Mutating an antibody Fv against a bacterial polymerase/histidinol phosphatase domain protein

Target, a polymerase/histidinol phosphatase N-terminal domain-containing protein: MFKIDLHVHTELGGDSLIRPPDVVAQARRKGLDAVCITEHHAYELSQPFERIALQEKFPIFRALEYRAAEGHLLIYGVHAGKSDFLPGLPMQTVVAWVNNRGGVAVPAHPYQNGLIGCALGDRVLALNGLVALETLNGSVRDEDNQLAHAAASRLGIKGIGGSDAHGIQALGSAYTCFDEAIASEAGLVAALRSGAYFPQRCQR

Starting Fv: VH: QVQLQQSGTELKKPGASVKISCKATGYTITDHELEWIKQRPGHGLEWIGEILVSMGRLNYNENFKGKATFTANTSSNTVYMQLSSLTSEDSAVYYCARPTISGAYPYWGQGTLVTVSA VL: DIVMTQSQKFMSTSVGDRVSVTCKASQNVNYLLAWYQEKPGQSPKTLIYSLNFRYSGVPDRFTGSASGTDFTLTITNVQSEDLAEYFCQQDLKLPVTFGGGTKLEIK

Modelled complex:
Amino acid sequence: MFKIDLHVHTELGGDSLIRPPDVVAQARRKGLDAVCITEHHAYELSQPFERIALQEKFPIFRALEYRAAEGHLLIYGVHAGKSDFLPGLPMQTVVAWVNNRGGVAVPAHPYQNGLIGCALGDRVLALNGLVALETLNGSVRDEDNQLAHAAASRLGIKGIGGSDAHGIQALGSAYTCFDEAIASEAGLVAALRSGAYFPQRCQR
Amino acid sequence: QVQLQQSGTELKKPGASVKISCKATGYTITDHELEWIKQRPGHGLEWIGEILVSMGRLNYNENFKGKATFTANTSSNTVYMQLSSLTSEDSAVYYCARPTISGAYPYWGQGTLVTVSA
Amino acid sequence: DIVMTQSQKFMSTSVGDRVSVTCKASQNVNYLLAWYQEKPGQSPKTLIYSLNFRYSGVPDRFTGSASGTDFTLTITNVQSEDLAEYFCQQDLKLPVTFGGGTKLEIK
Repeated sequence: MFKIDLHVHTELGGDSLIRPPDVVAQARRKGLDAVCITEHHAYELSQPFERIALQEKFPIFRALEYRAAEGHLLIYGVHAGKSDFLPGLPMQTVVAWVNNRGGVAVPAHPYQNGLIGCALGDRVLALNGLVALETLNGSVRDEDNQLAHAAASRLGIKGIGGSDAHGIQALGSAYTCFDEAIASEAGLVAALRSGAYFPQRCQR
Repeated sequence: QVQLQQSGTELKKPGASVKISCKATGYTITDHELEWIKQRPGHGLEWIGEILVSMGRLNYNENFKGKATFTANTSSNTVYMQLSSLTSEDSAVYYCARPTISGAYPYWGQGTLVTVSA
Repeated sequence: DIVMTQSQKFMSTSVGDRVSVTCKASQNVNYLLAWYQEKPGQSPKTLIYSLNFRYSGVPDRFTGSASGTDFTLTITNVQSEDLAEYFCQQDLKLPVTFGGGTKLEIK
């Protein structure tokens, strides 16, 4: 099994306390094989992780978290994003755009509420073109994750796991177990489409 | 600041090839999609395609398959478009541009004029 | 392909006027419609994205609106610097497509 925390924020994105140099040590401590940095909106914010991955000899993938009108999307394999922090386009439109460009868009914490721009809920069931939902988010209530799991089952799609870490101790609290090793961003996109994975909560 | 600087005017004969450069400053070309757009009077703007260097992903408009080829040199932070088998219909201004999910291009190159004449 | 049509090729107006540039899509573009301004000797610049959001630095006298597949760029209190060509664009489906352009002349 190849373990990746698919949902990590750092101080580079402006709203996390995680310092980029501390990521790999914590990821190793949690038994991860890789992390994916998902800063808000702008893929280029995580550019410093290219050097960190080389220096630490540890796989670090880069993606982004897009704020759509109804809620958040994790976007893998497309680097274009948003230039502002205002709620963006309808989620179905963004999913279609990302799919047409060869990426994967995954609704993040779809049953979390009370955050600005996080009101998706059962509307996730009306979306087309999804290959997965985030069904195990390390930063939301267990009830929210249970509803997301039920939604993924109803849609006939897979679940991913990620910590949604904004502090170093949360990094690696949840992750995704892939059947095969992932060696590149293109490999991650292909694996997300394959369905050969499951979310897992860290026991460490 | 993000800037896209293109190569200069090209004068070519029918049947030749041309290679247009788009040099980026303010970001690394491996980190973002870059697209090419043709502007010809009377035909408006035409999307040629896009390259995402880090993933080796190339998307060509069907009308430009076999005509346009995208390559990159990461050490010079430059993307190239080669146009082959030039005809008078290839006479145009060519732009490189960077997309966003909002469906806009906030950054455009200055354009490269290609003129094909006997 | 989604066809974007700007039936008005030329428009003439005066400083202080209100003018509307129109664009029609052959099918739904799901908010992914933008407007560009191209001044002589310059590359295109984004005015409006996502139907009706102004790009940074664009004056509030430029507004975008939609009714179904009919899109409008409205310029109020036209200024002499608004002498330009205006293009609509969709990016919902590849290939990305543009309207043919409308050249605005100021008397």

Residues are numbered sequentially along each chain; those marked heavy or light belong to the antibody, and all others to the target. The site spanned a target loop around His79 and a helix bearing Trp97 and Arg101. Heavy Glu35, heavy Glu50 and light Asp91 formed salt bridges with Arg101, while heavy Ile101 lay against Tyr66, Val94 and Trp97. All structures and outcomes here were computed, and none was tested experimentally.

The first step, heavy E33D, L52F, M55F and T100G, appeared to impair predicted binding severely. Heavy Glu33 had hydrogen-bonded to the backbone of His79 and Ala80, and heavy Leu52 and Met55 had rested against His79 and Val189, respectively. The variant had no reliable pose. A shorter acid may have fallen short of the loop, or the two rings may have crowded it.

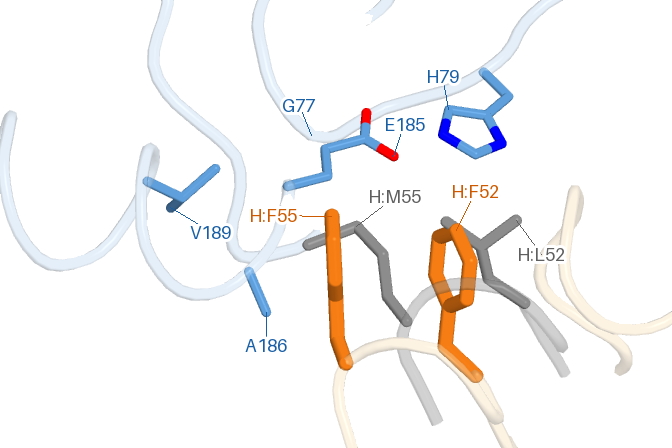
Heavy M55F and L52F near Gly77, His79 and Val189, with old side chains gray, new ones orange and target residues blue. These views use one predicted model apiece and draw its polar contacts as dashes; the text counts only contacts that most of the models share.

Heavy H32Y, E33Q and M55I were likely a large setback for predicted binding. The original residues had touched Ala80, His79 and the patch around Ala186. No dependable complex emerged, so the loss could not be traced to one mutation.

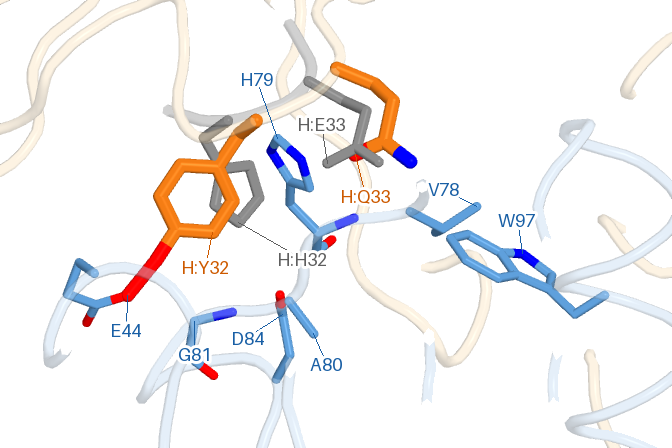
Heavy H32Y and E33Q beside His79, Ala80 and Gly81.

Heavy E33Q, L52N and R57Y were predicted to improve binding. Heavy Gln33 kept a hydrogen bond to the His79 backbone, and heavy Asn52 traded a nonpolar contact for a hydrogen bond to the Gly77 backbone. Heavy Tyr57 lost the arginine's hydrogen bonds but still lay against Arg101 and Gly102. Removing a positive charge beside Arg101 may have helped. This became the working design, showing that E33Q could be tolerated.

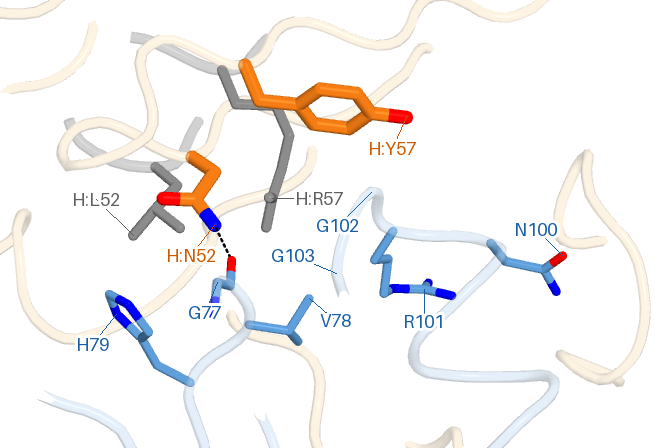
Heavy R57Y and L52N near Gly77, His79, Arg101 and Gly102.

Heavy M55Y with light L32S and Y49L appeared to impair modelled binding greatly, leaving no trustworthy pose. Light Leu32 had covered Thr93 and Trp97, and light Tyr49 had met Leu86, so smaller replacements may have stripped away nonpolar contact. For the second time, a ring at heavy 55 accompanied a large loss.

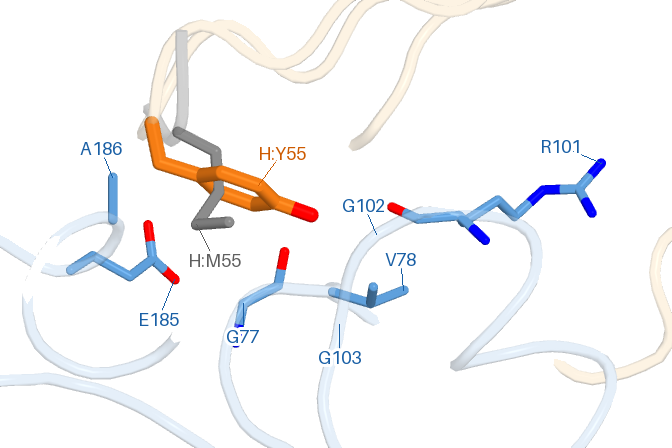
Heavy M55Y near Gly77, Glu185 and Ala186, with the variant overlaid on the earlier pose.

Heavy H32D, E50L and Y57F with light Y49P were likely a setback in the predictions. Heavy Asp32 sat near Asp84, where like charges would repel. Heavy Leu50 touched Arg101 but could not form a salt bridge, and light Pro49 lost Leu86. Heavy Phe57 preserved the tyrosine's packing, making it a less obvious cause.

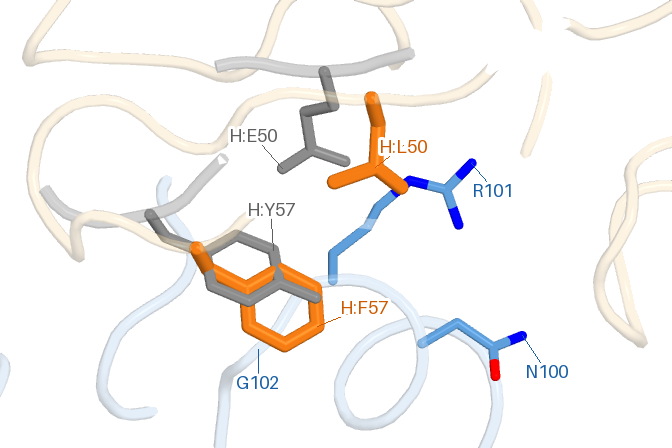
Heavy Y57F and E50L beside Asn100, Arg101 and Gly102.

Heavy R98G with light Y31F and L94P was predicted to weaken binding sharply. Light Phe31 still met Pro90, and light Pro94 added Arg101 to its contact with Asn100. However, heavy Gly98 gave up a salt bridge to Asp84, and the one between heavy Glu35 and Arg101 also vanished. New backbone hydrogen bonds elsewhere apparently did not compensate.

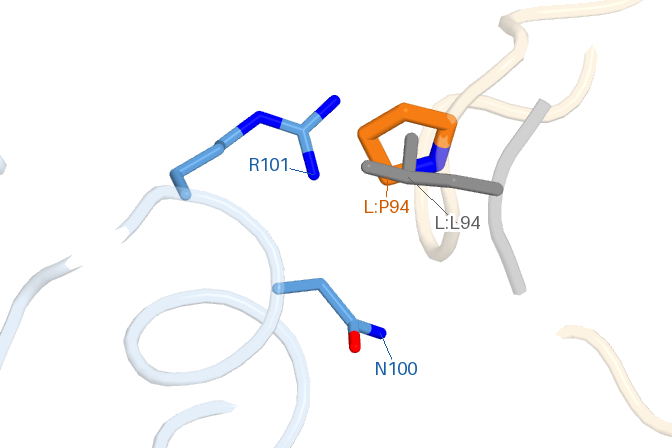
Light L94P next to Asn100 and Arg101.

Heavy Q33E and S54D with light Y49F and S50R appeared to impair predicted binding. Heavy Glu33 regained its bond to Ala80, light Phe49 shifted from Leu86 to Phe85, and light Arg50 bonded to the backbone of Leu86 and Pro87. Heavy Ser54, however, had hydrogen-bonded to His79 and Glu185. The aspartate reached Tyr43 but put a negative charge beside Glu185, a plausible cost.

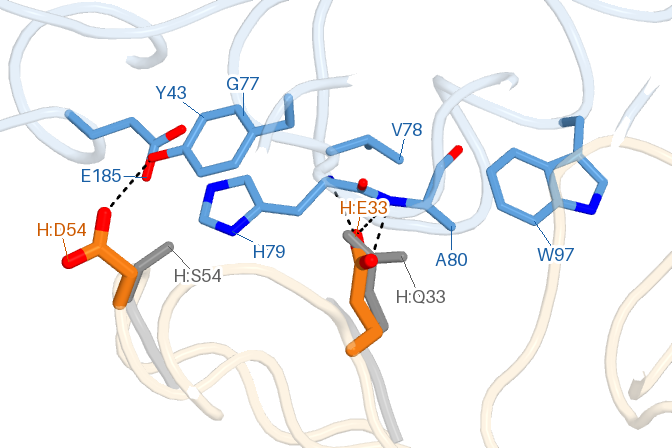
Heavy Q33E and S54D near Tyr43, His79, Ala80 and Glu185.

Heavy H32F, G56E and T100S were likely an improvement in predicted binding. Where heavy His32 had packed only against Ala80, phenylalanine spread across His79, Ala80 and Gly81, a stretch whose small residues leave room for a flat ring. Heavy Glu56 made no lasting contact, and heavy Ser100 behaved like the threonine. The ring was therefore the most plausible contributor, although it was not tested alone. All three entered the working design, despite the loss of heavy Glu50's salt bridge.

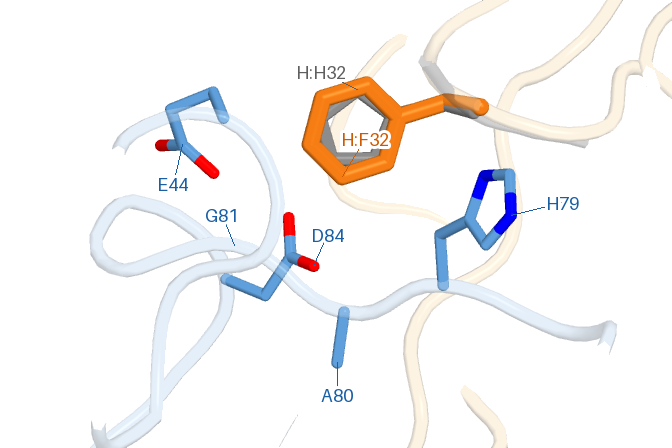
Heavy H32F beside His79, Ala80 and Gly81.

Heavy D31E, Q33L and Y57Q were predicted to weaken binding. Heavy Glu31 reproduced the aspartate's contacts, including a salt bridge to Arg62. Heavy Leu33 exchanged the His79 hydrogen bond for packing against Trp97 and Arg101, while heavy Gln57 only grazed Arg101 and Gly102. Losing the ring over these two residues may have mattered.

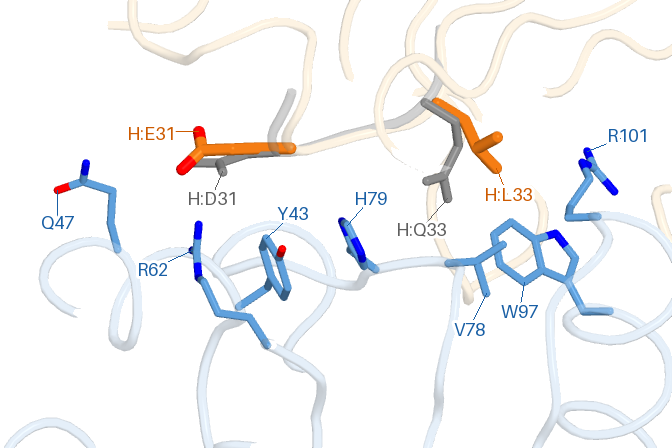
Heavy D31E and Q33L near Arg62, His79, Trp97 and Arg101.

Heavy T30A, Q33E and N59D with light L32R appeared to impair computed binding severely, and no pose was reliable. Heavy Thr30 and Asn59 had been peripheral, and glutamate at heavy 33 had been accommodated before. Suspicion thus fell on light Arg32, a long, charged replacement for the leucine against Thr93.

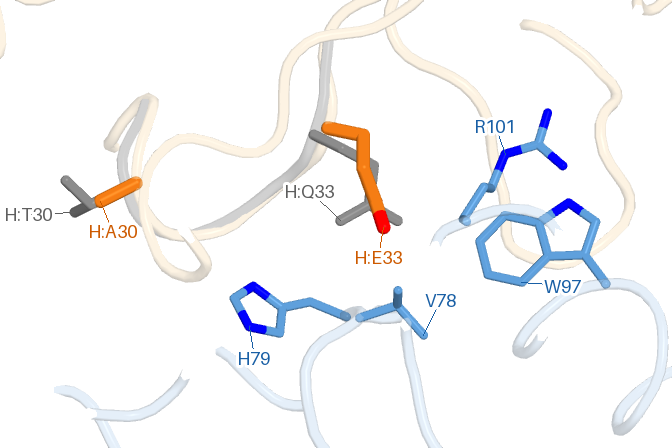
Heavy Q33E and T30A near His79 and Trp97, with the variant overlaid on the earlier pose.

Heavy T30S and I101Y with light D91Y were likely a major setback for predicted binding. The complex could not be placed with confidence. Heavy Ile101 had fitted among Ala80, Phe85, Val94 and Trp97, perhaps too snugly to admit tyrosine. Light Asp91 had bonded to both Trp97 and Arg101, and tyrosine could not supply its charge.

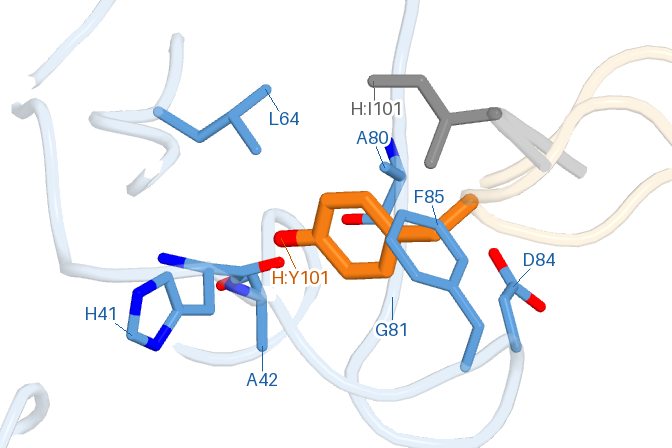
Heavy I101Y near Ala80, Asp84 and Phe85, with the variant overlaid on the earlier pose.

Heavy E50Y and S102H with light Y55W were predicted to leave binding about unchanged. Heavy Tyr50 stayed against Arg101 and bonded to the Asn100 backbone. Heavy His102 reached Asp84, Pro87 and Leu89, where serine had made little contact, and light Trp55 newly met Ser83. Losses elsewhere, including heavy Arg98's salt bridge, may have offset these gains. The mutations were not kept.

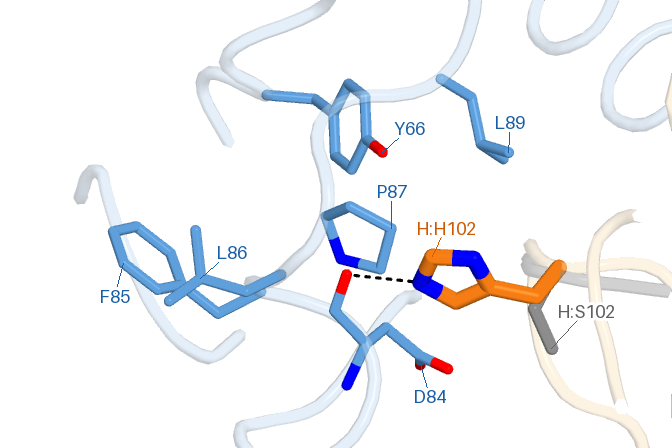
Heavy S102H beside Asp84, Pro87 and Leu89.

Heavy S54G, G103W and Y107W with light D91S appeared to impair predicted binding drastically, giving no credible pose. The mutations removed side chains that had bonded to Glu185, Ser83, Trp97 and Arg101. They also put a bulky indole at heavy 103, where glycine had just brushed Trp97. Lost bonds or crowding could each have been responsible.

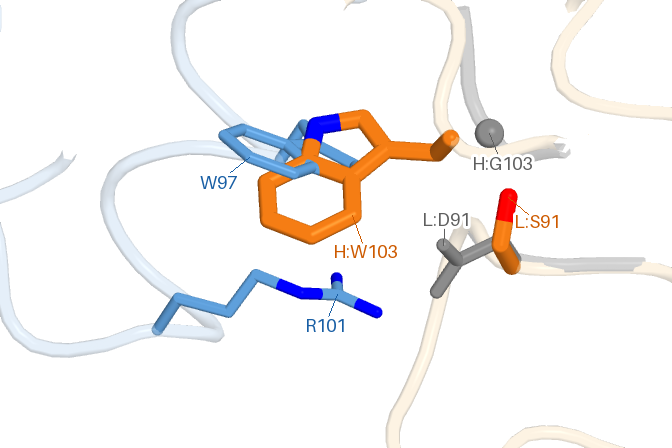
Heavy G103W and light D91S near Trp97 and Arg101, with the variant overlaid on the earlier pose.

Heavy M55I with light N30G, Y31Q and F53H was likely an improvement in modelled binding, and became the working design. Heavy Ile55 traded Val189 for Gly102 while keeping Gly77, Glu185 and Ala186. Light Gly30 bonded to Thr93 through its backbone, light Gln31 retained Pro90, and light His53 gained a contact with Leu86. Light Leu32 also reached Leu89 and Trp97. This broader light-chain contact may have outweighed the lost bonds to Arg62 and from heavy Gln33 to His79.

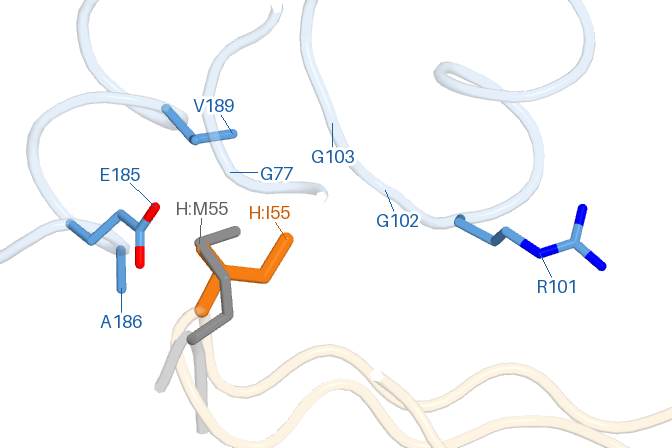
Heavy M55I near Gly77, Gly102, Glu185 and Ala186.

That design was the best overall, with a confidently modelled interface and predicted binding far better than at the start. It carried heavy H32F, E33Q, L52N, M55I, G56E, R57Y and T100S, and light N30G, Y31Q and F53H.

Final Fv: VH: QVQLQQSGTELKKPGASVKISCKATGYTITDFQLEWIKQRPGHGLEWIGEINVSIEYLNYNENFKGKATFTANTSSNTVYMQLSSLTSEDSAVYYCARPSISGAYPYWGQGTLVTVSA VL: DIVMTQSQKFMSTSVGDRVSVTCKASQNVGQLLAWYQEKPGQSPKTLIYSLNHRYSGVPDRFTGSASGTDFTLTITNVQSEDLAEYFCQQDLKLPVTFGGGTKLEIK

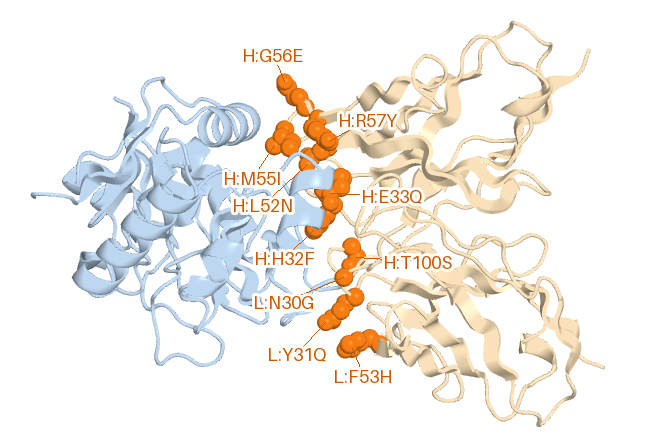
The whole final complex, with the target pale blue, the antibody pale orange and side chains changed from the start as orange spheres.

Because mutations came in groups, the preferences at single positions remained inferences. The predictions favored acids around Arg101, especially light Asp91 and heavy Glu35, with heavy 50 more tolerant, and a ring at heavy 57 over Arg101 and Gly102. They favored phenylalanine at heavy 32 against the His79 loop, and small, neutral hydrogen-bonding residues at heavy 52 and 54 facing Gly77 and Glu185. Aliphatic side chains suited heavy 55, near Ala186, and heavy 101 and light 32, beside Trp97. The predictions argued against aromatic bulk at heavy 55, 101 or 103, acids close to Asp84 or Glu185, and giving up heavy Arg98, light Leu32 or light Asp91.